# Minibinder mutations against a BT4734-like N-terminal domain

The target was a BT4734-like N-terminal domain-containing protein from Prevotellaceae, possibly a single domain of it.

Target sequence: MKDVTPAHFSLFAAGINKPSSQRPYKQGTLKDVYCWMNSMKMMKLTEQLRGIKDEKEQKLFKASFLPFATFSGTFAYRNQNGLLQHSGLLCFDFDHLGGNENLWKARHLLEQDRYFETMLMFTSPRGDGVKWVTHIDLSRGSHEKWYRAVRNYLLLTYGLEADSAPANVASACFLCWDANMVINPSFQLF

Starting minibinder: MWKELFEEVKKKFGGYKKANFYFALTEQAKGSLEALKKAVEEIHKAKTIDELYSVLFSYFPFLPP

In silico complex, binder last:
């Protein structure tokens, strides 16, 4: 434990459409995100977002009020050229899973996967998808190669099609509250 | 289905050990027949060992090098 340095990545203040969103608020670990997402403030923001009936207004609320992370690394600014150090994490986004039964089936399959360990998993802000974070060995391939490979693996194995956008290392992932959020136990102490 | 795809890969590579290994792994796949057809197509297109290795990583990254 004392010889393990937790993976670090960039955290961003709310307001993804603001020009200031190109610079991170700070760096953090999975434990920091877990604690932040479990806060009362995050719970109230998430509940408020999910209570919005109009889809356009709901998406605007998300873009305006939810903080976000670049799980795959630390950045000077949020684009590929701004990458300071890759964290060894990949974040996969499964949108529009077709209802609550399919959402929980997907979560179960991802959590039980034999080859790709779940580091963090939570239901997306709008409640219709899953965010799933795993780790990779960068000595075997680049971020993009690994993203494509794991995405193909999940499609082959489970029929789960992840969004292609996070193949970009600077892709942002909105943070929200999830009562059933999963974090790898080895990171709860860090 | 699986048998047809397996015989195609087997014929293409003959006694290639990894082809048999990959089909054993994919027999448990219940996900997407279309994705599997694409993976087999890419395997058939590979002309060198390096190309084959790259394709195998793209679909079965859990396998050791």
């Amino acid at each position: 434990m004392k010889d393990v340095t937790p993976a670090h990545f960039s955290l961003f203040a709310a307001g993804i459409n603001k020009p200031s969103s190109q610079r991170p608020y700070k760096q953090g670990t999975l434990k920091d995100v877990y604690c932040w997402m479990n806060s009362m403030k995050m719970m109230k923001l998430t509940e408020q977002l999910r209570g919005i009936k109009d889809e356009k207004e709901q998406k605007l609320f998300k873009a305006s009020f939810l903080p976000f992370a670049t799980f795959s690394g630390t950045f000077a600014y949020r684009n590929q050229n701004g990458l300071l150090q890759h964290s060894g994490l990949l974040c996969f986004d499964f949108d529009h899973l077709g209802g609550n039964e399919n959402l929980w089936k997907a979560r179960h399959l991802l959590e039980q996967d034999r080859y790709f360990e779940t580091m963090l998993m939570f239901t997306s802000p709008r409640g219709d998808g899953v965010k799933w974070v795993t780790h990779i060995d960068l000595s075997r391939g680049s971020h993009e190669k690994w993203y494509r490979a794991v995405r193909n693996y999940l499609l082959l194995t489970y029929g789960l099609e992840a969004d292609s956008a996070p193949a970009n290392v600077a892709s942002a992932c909105f943070l929200c509250w999830d009562a059933n959020m999963v974090i790898n136990p080895s990171f709860q102490l860090f | 289905m699986w048998k047809e795809l397996f015989e195609e890969v087997k014929k293409k590579f003959g006694g290639y050990k990894k082809a048999n290994f990959y089909f054993a792994l994919t027999e448990q796949a219940k996900g997407s027949l279309e994705a599997l057809k694409k993976a087999v197509e890419e395997i058939h297109k590979a002309k060198t060992i390096d190309e084959l290795y790259s394709v195998l990583f793209s679909y079965f990254p859990f396998l050791p090098p």

The site comprised a helical stretch from R140 to Y158 and a loop carrying Y115 and F116. Residues numbered above 100 are the target's, and the rest are the binder's. All structures and binding changes were computed, not measured. Each trial was built on and compared with the reference, the best design up to that point.

## A35G and L36K

In binder helix 3, A35 lay against target L155 and L156, and L36 against L156. The A35G/L36K variant was predicted to bind less tightly than the reference. It had no reliable placement on the target. Glycine removes nonpolar surface and can weaken a helix, while lysine brings charge to a leucine patch, so either might have been responsible.

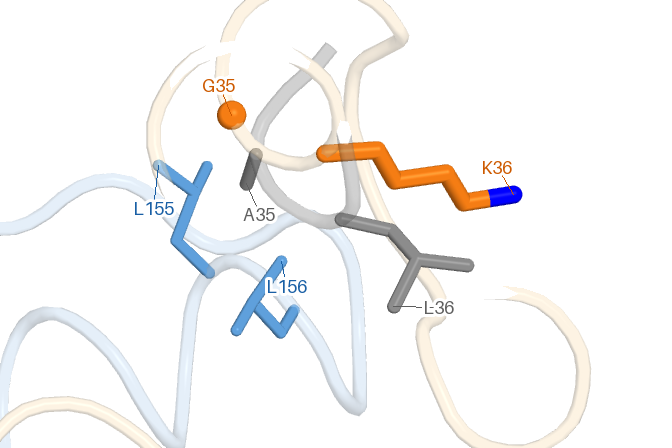
A35G and L36K near target L155 and L156, with old side chains gray, new ones orange and target residues blue. Throughout, dashed lines are the polar contacts of just the one model drawn; the text goes by what most predictions agree on, which may be fewer bonds.

## L36M and F60L

Binder L36 and the loop residue F60 both touched target L156. I'd call L36M/F60L a predicted loser for binding. Its position on the target was uncertain. Both replacements were hydrophobic, suggesting that shape mattered as well at one or both positions.

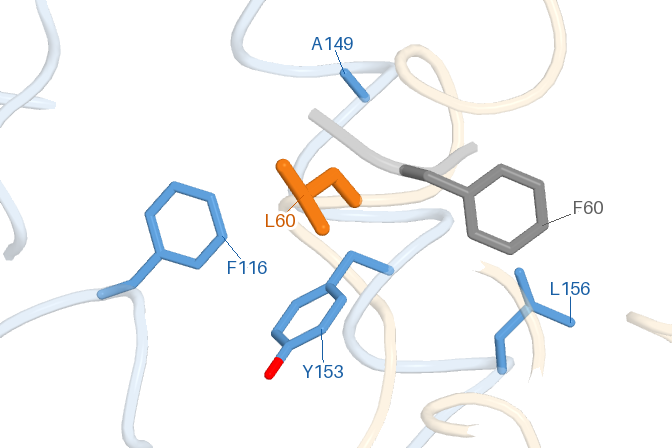
F60L overlaid on the reference pose, with target F116, A149, Y153 and L156.

## K30E, G31N, F57Y and F60Y

Binder K30 grazed target L156 and T157, and G31 made a backbone hydrogen bond with L156. F57 rested against R140, K145, W146 and A149, and F60 against L156. The modelled result was a loss relative to the reference. No dependable pose emerged. The tyrosine hydroxyls may have lacked partners, or the loop may have needed glycine's flexibility.

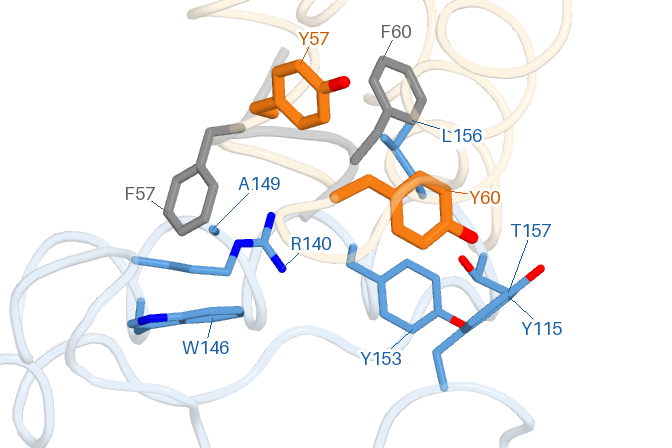
F57Y and F60Y overlaid on the reference pose, with target residues including R140, W146, Y153 and L156.

## G15N and S58D

Binder G15 had no steady target contact, while S58 in helix 4 had a backbone hydrogen bond to target N152. The predicted outcome was a large improvement, and both mutations were carried forward.

D58 kept that bond and formed salt bridges with target K145 and R148, and binder S54 gained a hydrogen bond to K145. N15 stayed off the interface. A carboxylate beside basic residues was the likeliest explanation, although S58D was not tested alone.

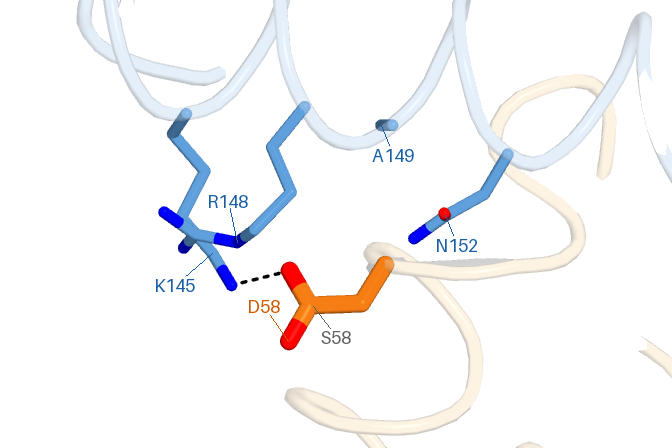
S58D with target K145, R148, A149 and N152.

## A35L, A39L, E42K and I43L

All four positions lay in binder helix 3, where A35 touched target L155 and L156 and the other three made no steady contact. The computed effect on binding was strongly favorable, and this variant became the reference.

L35 reached N152 as well as both leucines, and L39 brushed L156. K42 and L43 remained out of contact. Elsewhere, binder A29 met L156 and F60 met Y153, while Q28 lost its contacts with L156 and T157, and S54 its bond to K145. Fuller coverage of the target leucines plausibly helped, but no single mutation could be credited.

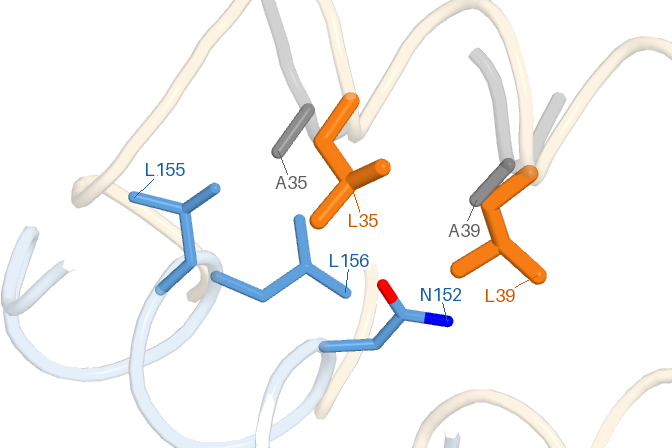
A35L and A39L with target N152, L155 and L156.

## L35T and P61Y

Binder L35 covered target N152, L155 and L156. P61 nestled against F116, W146, A149 and V150, with a backbone hydrogen bond to R140. The L35T/P61Y complex was predicted to be far weaker than the reference. Its arrangement was unresolved. Threonine offers less nonpolar surface than leucine, and tyrosine may have been too bulky for the proline's niche.

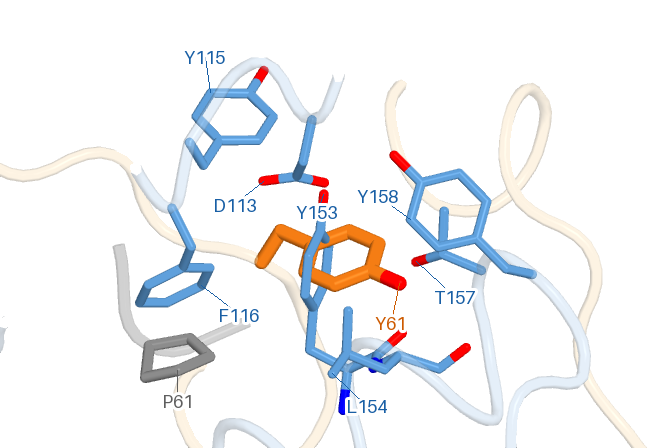
P61Y overlaid on the reference pose, with target residues including Y115, F116 and Y153.

## G31L and F62Y

Binder G31 hydrogen-bonded to the backbone of target L156, and F62 lay against Y115, F116 and Y153. I'd call this pair a heavy predicted loser. The variant could not be placed with confidence. Leucine may have strained or crowded the glycine loop, though the added hydroxyl at 62 could also have contributed.

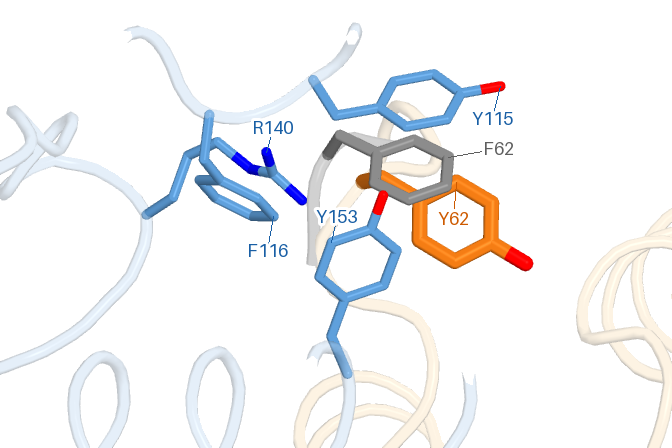
F62Y with target Y115, F116, R140 and Y153.

## G31A, L35V, L39E and F60V

All four original residues met target L156: G31 through its backbone, L39 only lightly, L35 along with N152 and L155, and F60 along with Y153. The modelled result was a large loss relative to the reference. No trustworthy pose was found. Shorter side chains and a new charge probably covered the nonpolar patch poorly, and the loop again lacked its glycine.

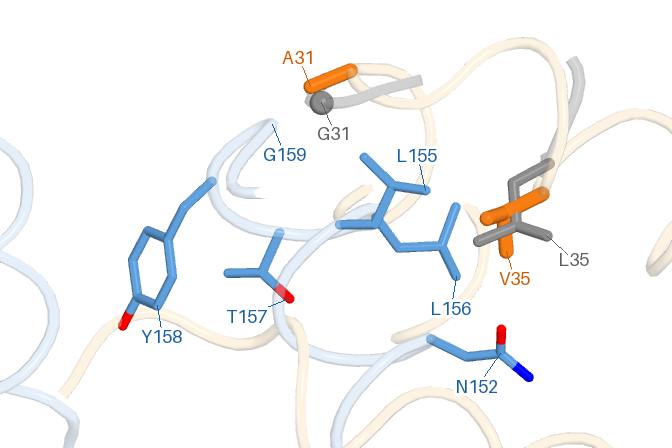
G31A and L35V overlaid on the reference pose, with target residues including N152, L155 and L156.

## K30R, L35R, L39R and F60L

Binder K30 and L39 skimmed target L156, L35 spanned N152, L155 and L156, and F60 touched Y153 and L156. The predicted outcome was a steep decline. The binder had no convincing position on the target. Arginines facing the leucine patch would be costly to bury, and F60L removed an aromatic ring.

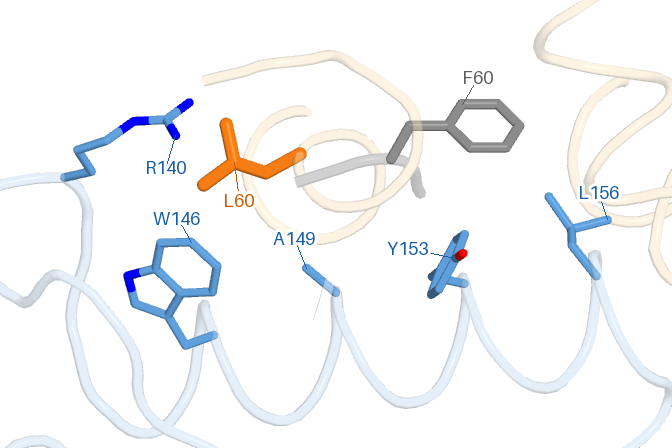
F60L overlaid on the reference pose, with target residues including A149, Y153 and L156.

## L35M and F62H

Binder L35 contacted target N152, L155 and L156, while F62 contacted Y115, F116 and Y153. The computed effect on binding was strongly detrimental.

M35 kept N152 and L155 but lost L156, and H62 retained the phenylalanine's partners. Target Y153 lost binder F60 and gained P61. Poorer coverage of L156, or a more polar ring among the aromatics, may have caused the drop.

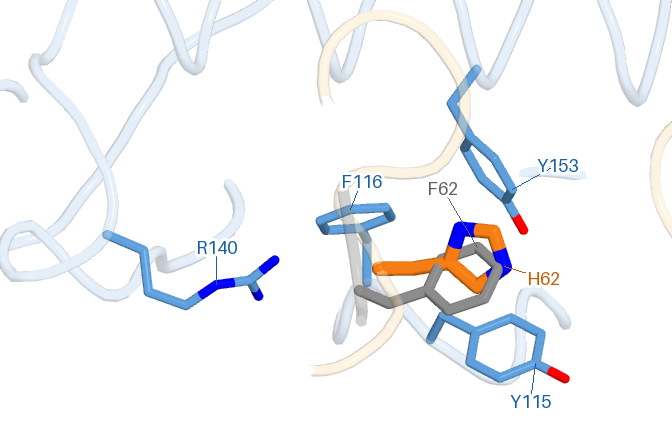
F62H with target Y115, F116, R140 and Y153.

## L36D and F62Y

Binder L36 leaned on target L156, and F62 on Y115, F116 and Y153. The L36D/F62Y variant was predicted to bind much less tightly than the reference. Its pose was uncertain. Aspartate suits neither a helix nor a leucine neighbor well, but F62Y was again not isolated and could have shared the blame.

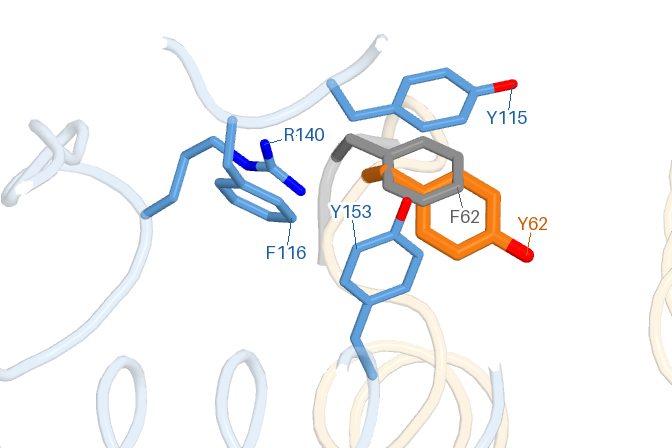
F62Y with target Y115, F116, R140 and Y153.

## K30R and D58E

Binder K30 made glancing contact with target L156. D58 had a backbone hydrogen bond to N152, though its earlier salt bridges were not evident in this reference. I'd call K30R/D58E a predicted loser by a wide margin.

E58 kept the bond, R30 gained a backbone hydrogen bond with L156, and F60 lost Y153. These modest shifts did not explain so large a drop. The charges were conserved, so side-chain geometry may have mattered.

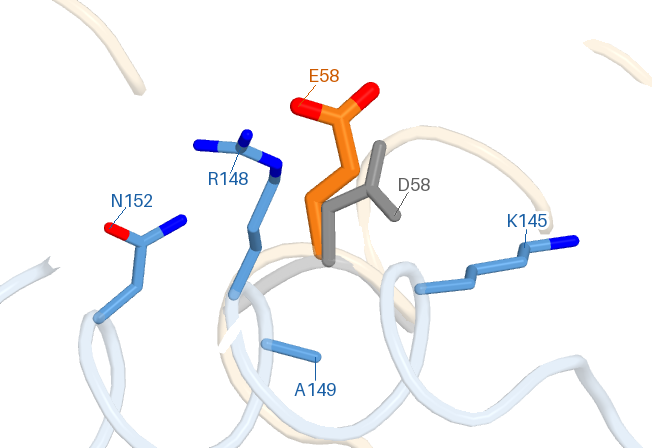
D58E with target K145, R148, A149 and N152.

## F60V and F62W

Binder F60 sat against target Y153 and L156, and F62 against Y115, F116 and Y153. The modelled result was a major loss relative to the reference.

V60 made no steady contact, W62 kept the same partners, and P61 picked up Y153. Valine was probably too short to reach across from Y153 to L156, although tryptophan's bulk might also have hurt.

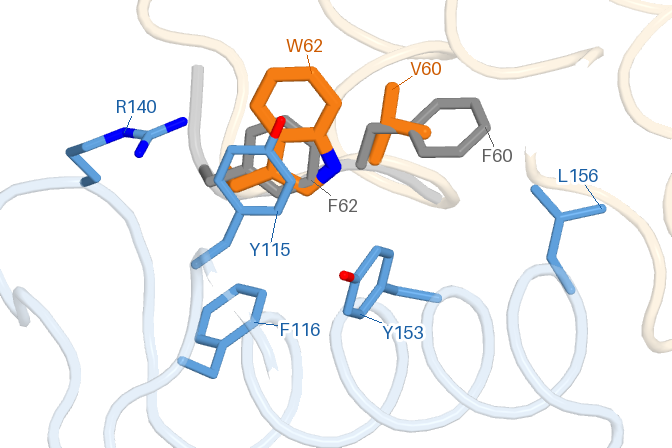
F62W and F60V with target Y115, F116, R140, Y153 and L156.

## Y53E and F62V

Y53 in binder helix 4 had no steady target contact, and F62 touched target Y115, F116 and Y153. The predicted outcome was an improvement, and the variant became the reference.

V62 kept Y115 and F116 but released Y153, while binder L63 settled against R140. An aromatic ring at 62 was therefore dispensable here, and a smaller side chain may have helped the tail fit. E53 made no steady contact, but its charge could have complemented the site's basic residues from a distance.

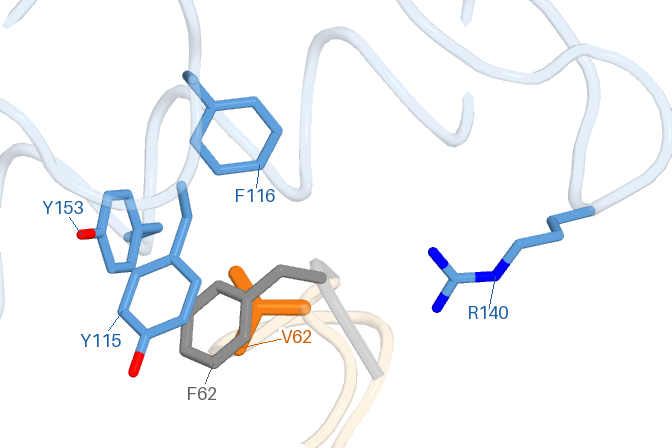
F62V with target Y115, F116, R140 and Y153.

## K30R, L36I, F57L and L63I

In this reference, binder K30 had a backbone hydrogen bond with target L156, which L36 only grazed. F57 lay along R140, K145, W146 and A149, and L63 against R140. The computed effect of these mutations was severely detrimental. No reliable pose resulted. Losing the broad F57 ring was one plausible cause, though K30R had also appeared in earlier losses.

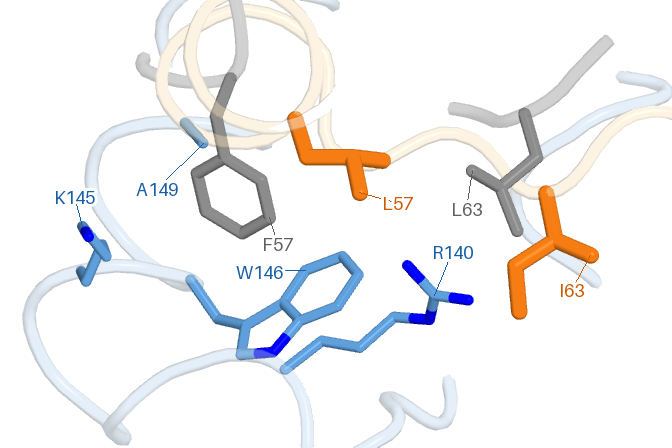
F57L and L63I with target R140, K145, W146 and A149.

## Y59L and P61R

Binder Y59 touched target N152 and L156, and P61 fitted against F116, W146, A149 and V150. The Y59L/P61R complex was predicted to be much weaker than the reference. Its geometry was unsettled. Arginine would put a long, charged side chain into a nonpolar niche near R140, while leucine might not replace the tyrosine's contacts.

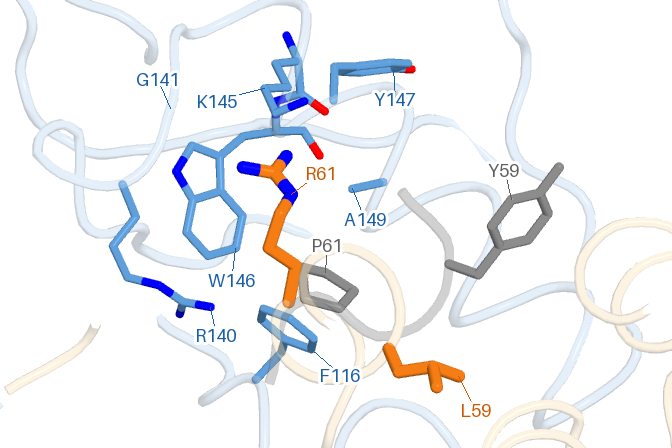
P61R and Y59L overlaid on the reference pose, with target residues including F116, R140, W146 and A149.

## The resulting design

The best design carried G15N, A35L, A39L, E42K, I43L, Y53E, S58D and F62V. It was predicted to bind far better than the start, with a confidently modelled interface.

Final sequence: MWKELFEEVKKKFGNYKKANFYFALTEQAKGSLELLKKLVEKLHKAKTIDELESVLFDYFPVLPP

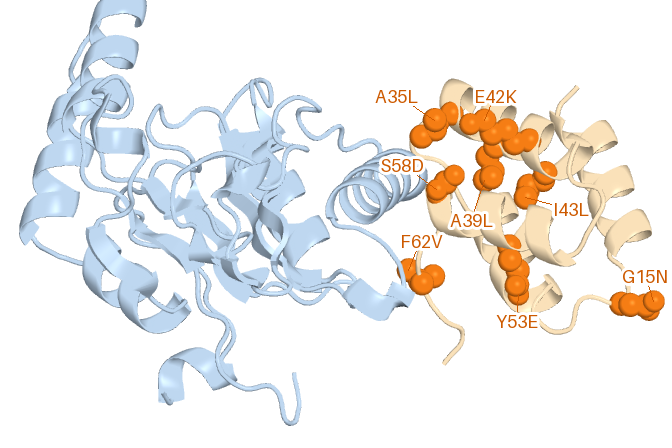
The final complex, with the target pale blue, the binder pale orange and the side chains that differ from the start as orange spheres.

## What this target wants

The predictions favored nonpolar coverage of the patch around target L155 and L156, with leucine at binder 35 and aromatics at 59 and 60. They also favored keeping G31, whose backbone bonded to L156, as did that of K30.

Farther along the site, the preferred arrangement had F57 against R140 and W146, P61 in the niche at F116, W146, A149 and V150, and L63 beside R140. A small hydrophobic residue, V62, sufficed against Y115 and F116. Aspartate at 58 supplied negative charge for K145 and R148.

The predictions disfavored charges at 35, 36 and 39, smaller side chains at 35, 57 and 60, bulky replacements for P61, and any tested replacement of G31. Even the conservative K30R/D58E pair fared poorly. Every trial combined mutations, so these preferences for individual positions remained inferences.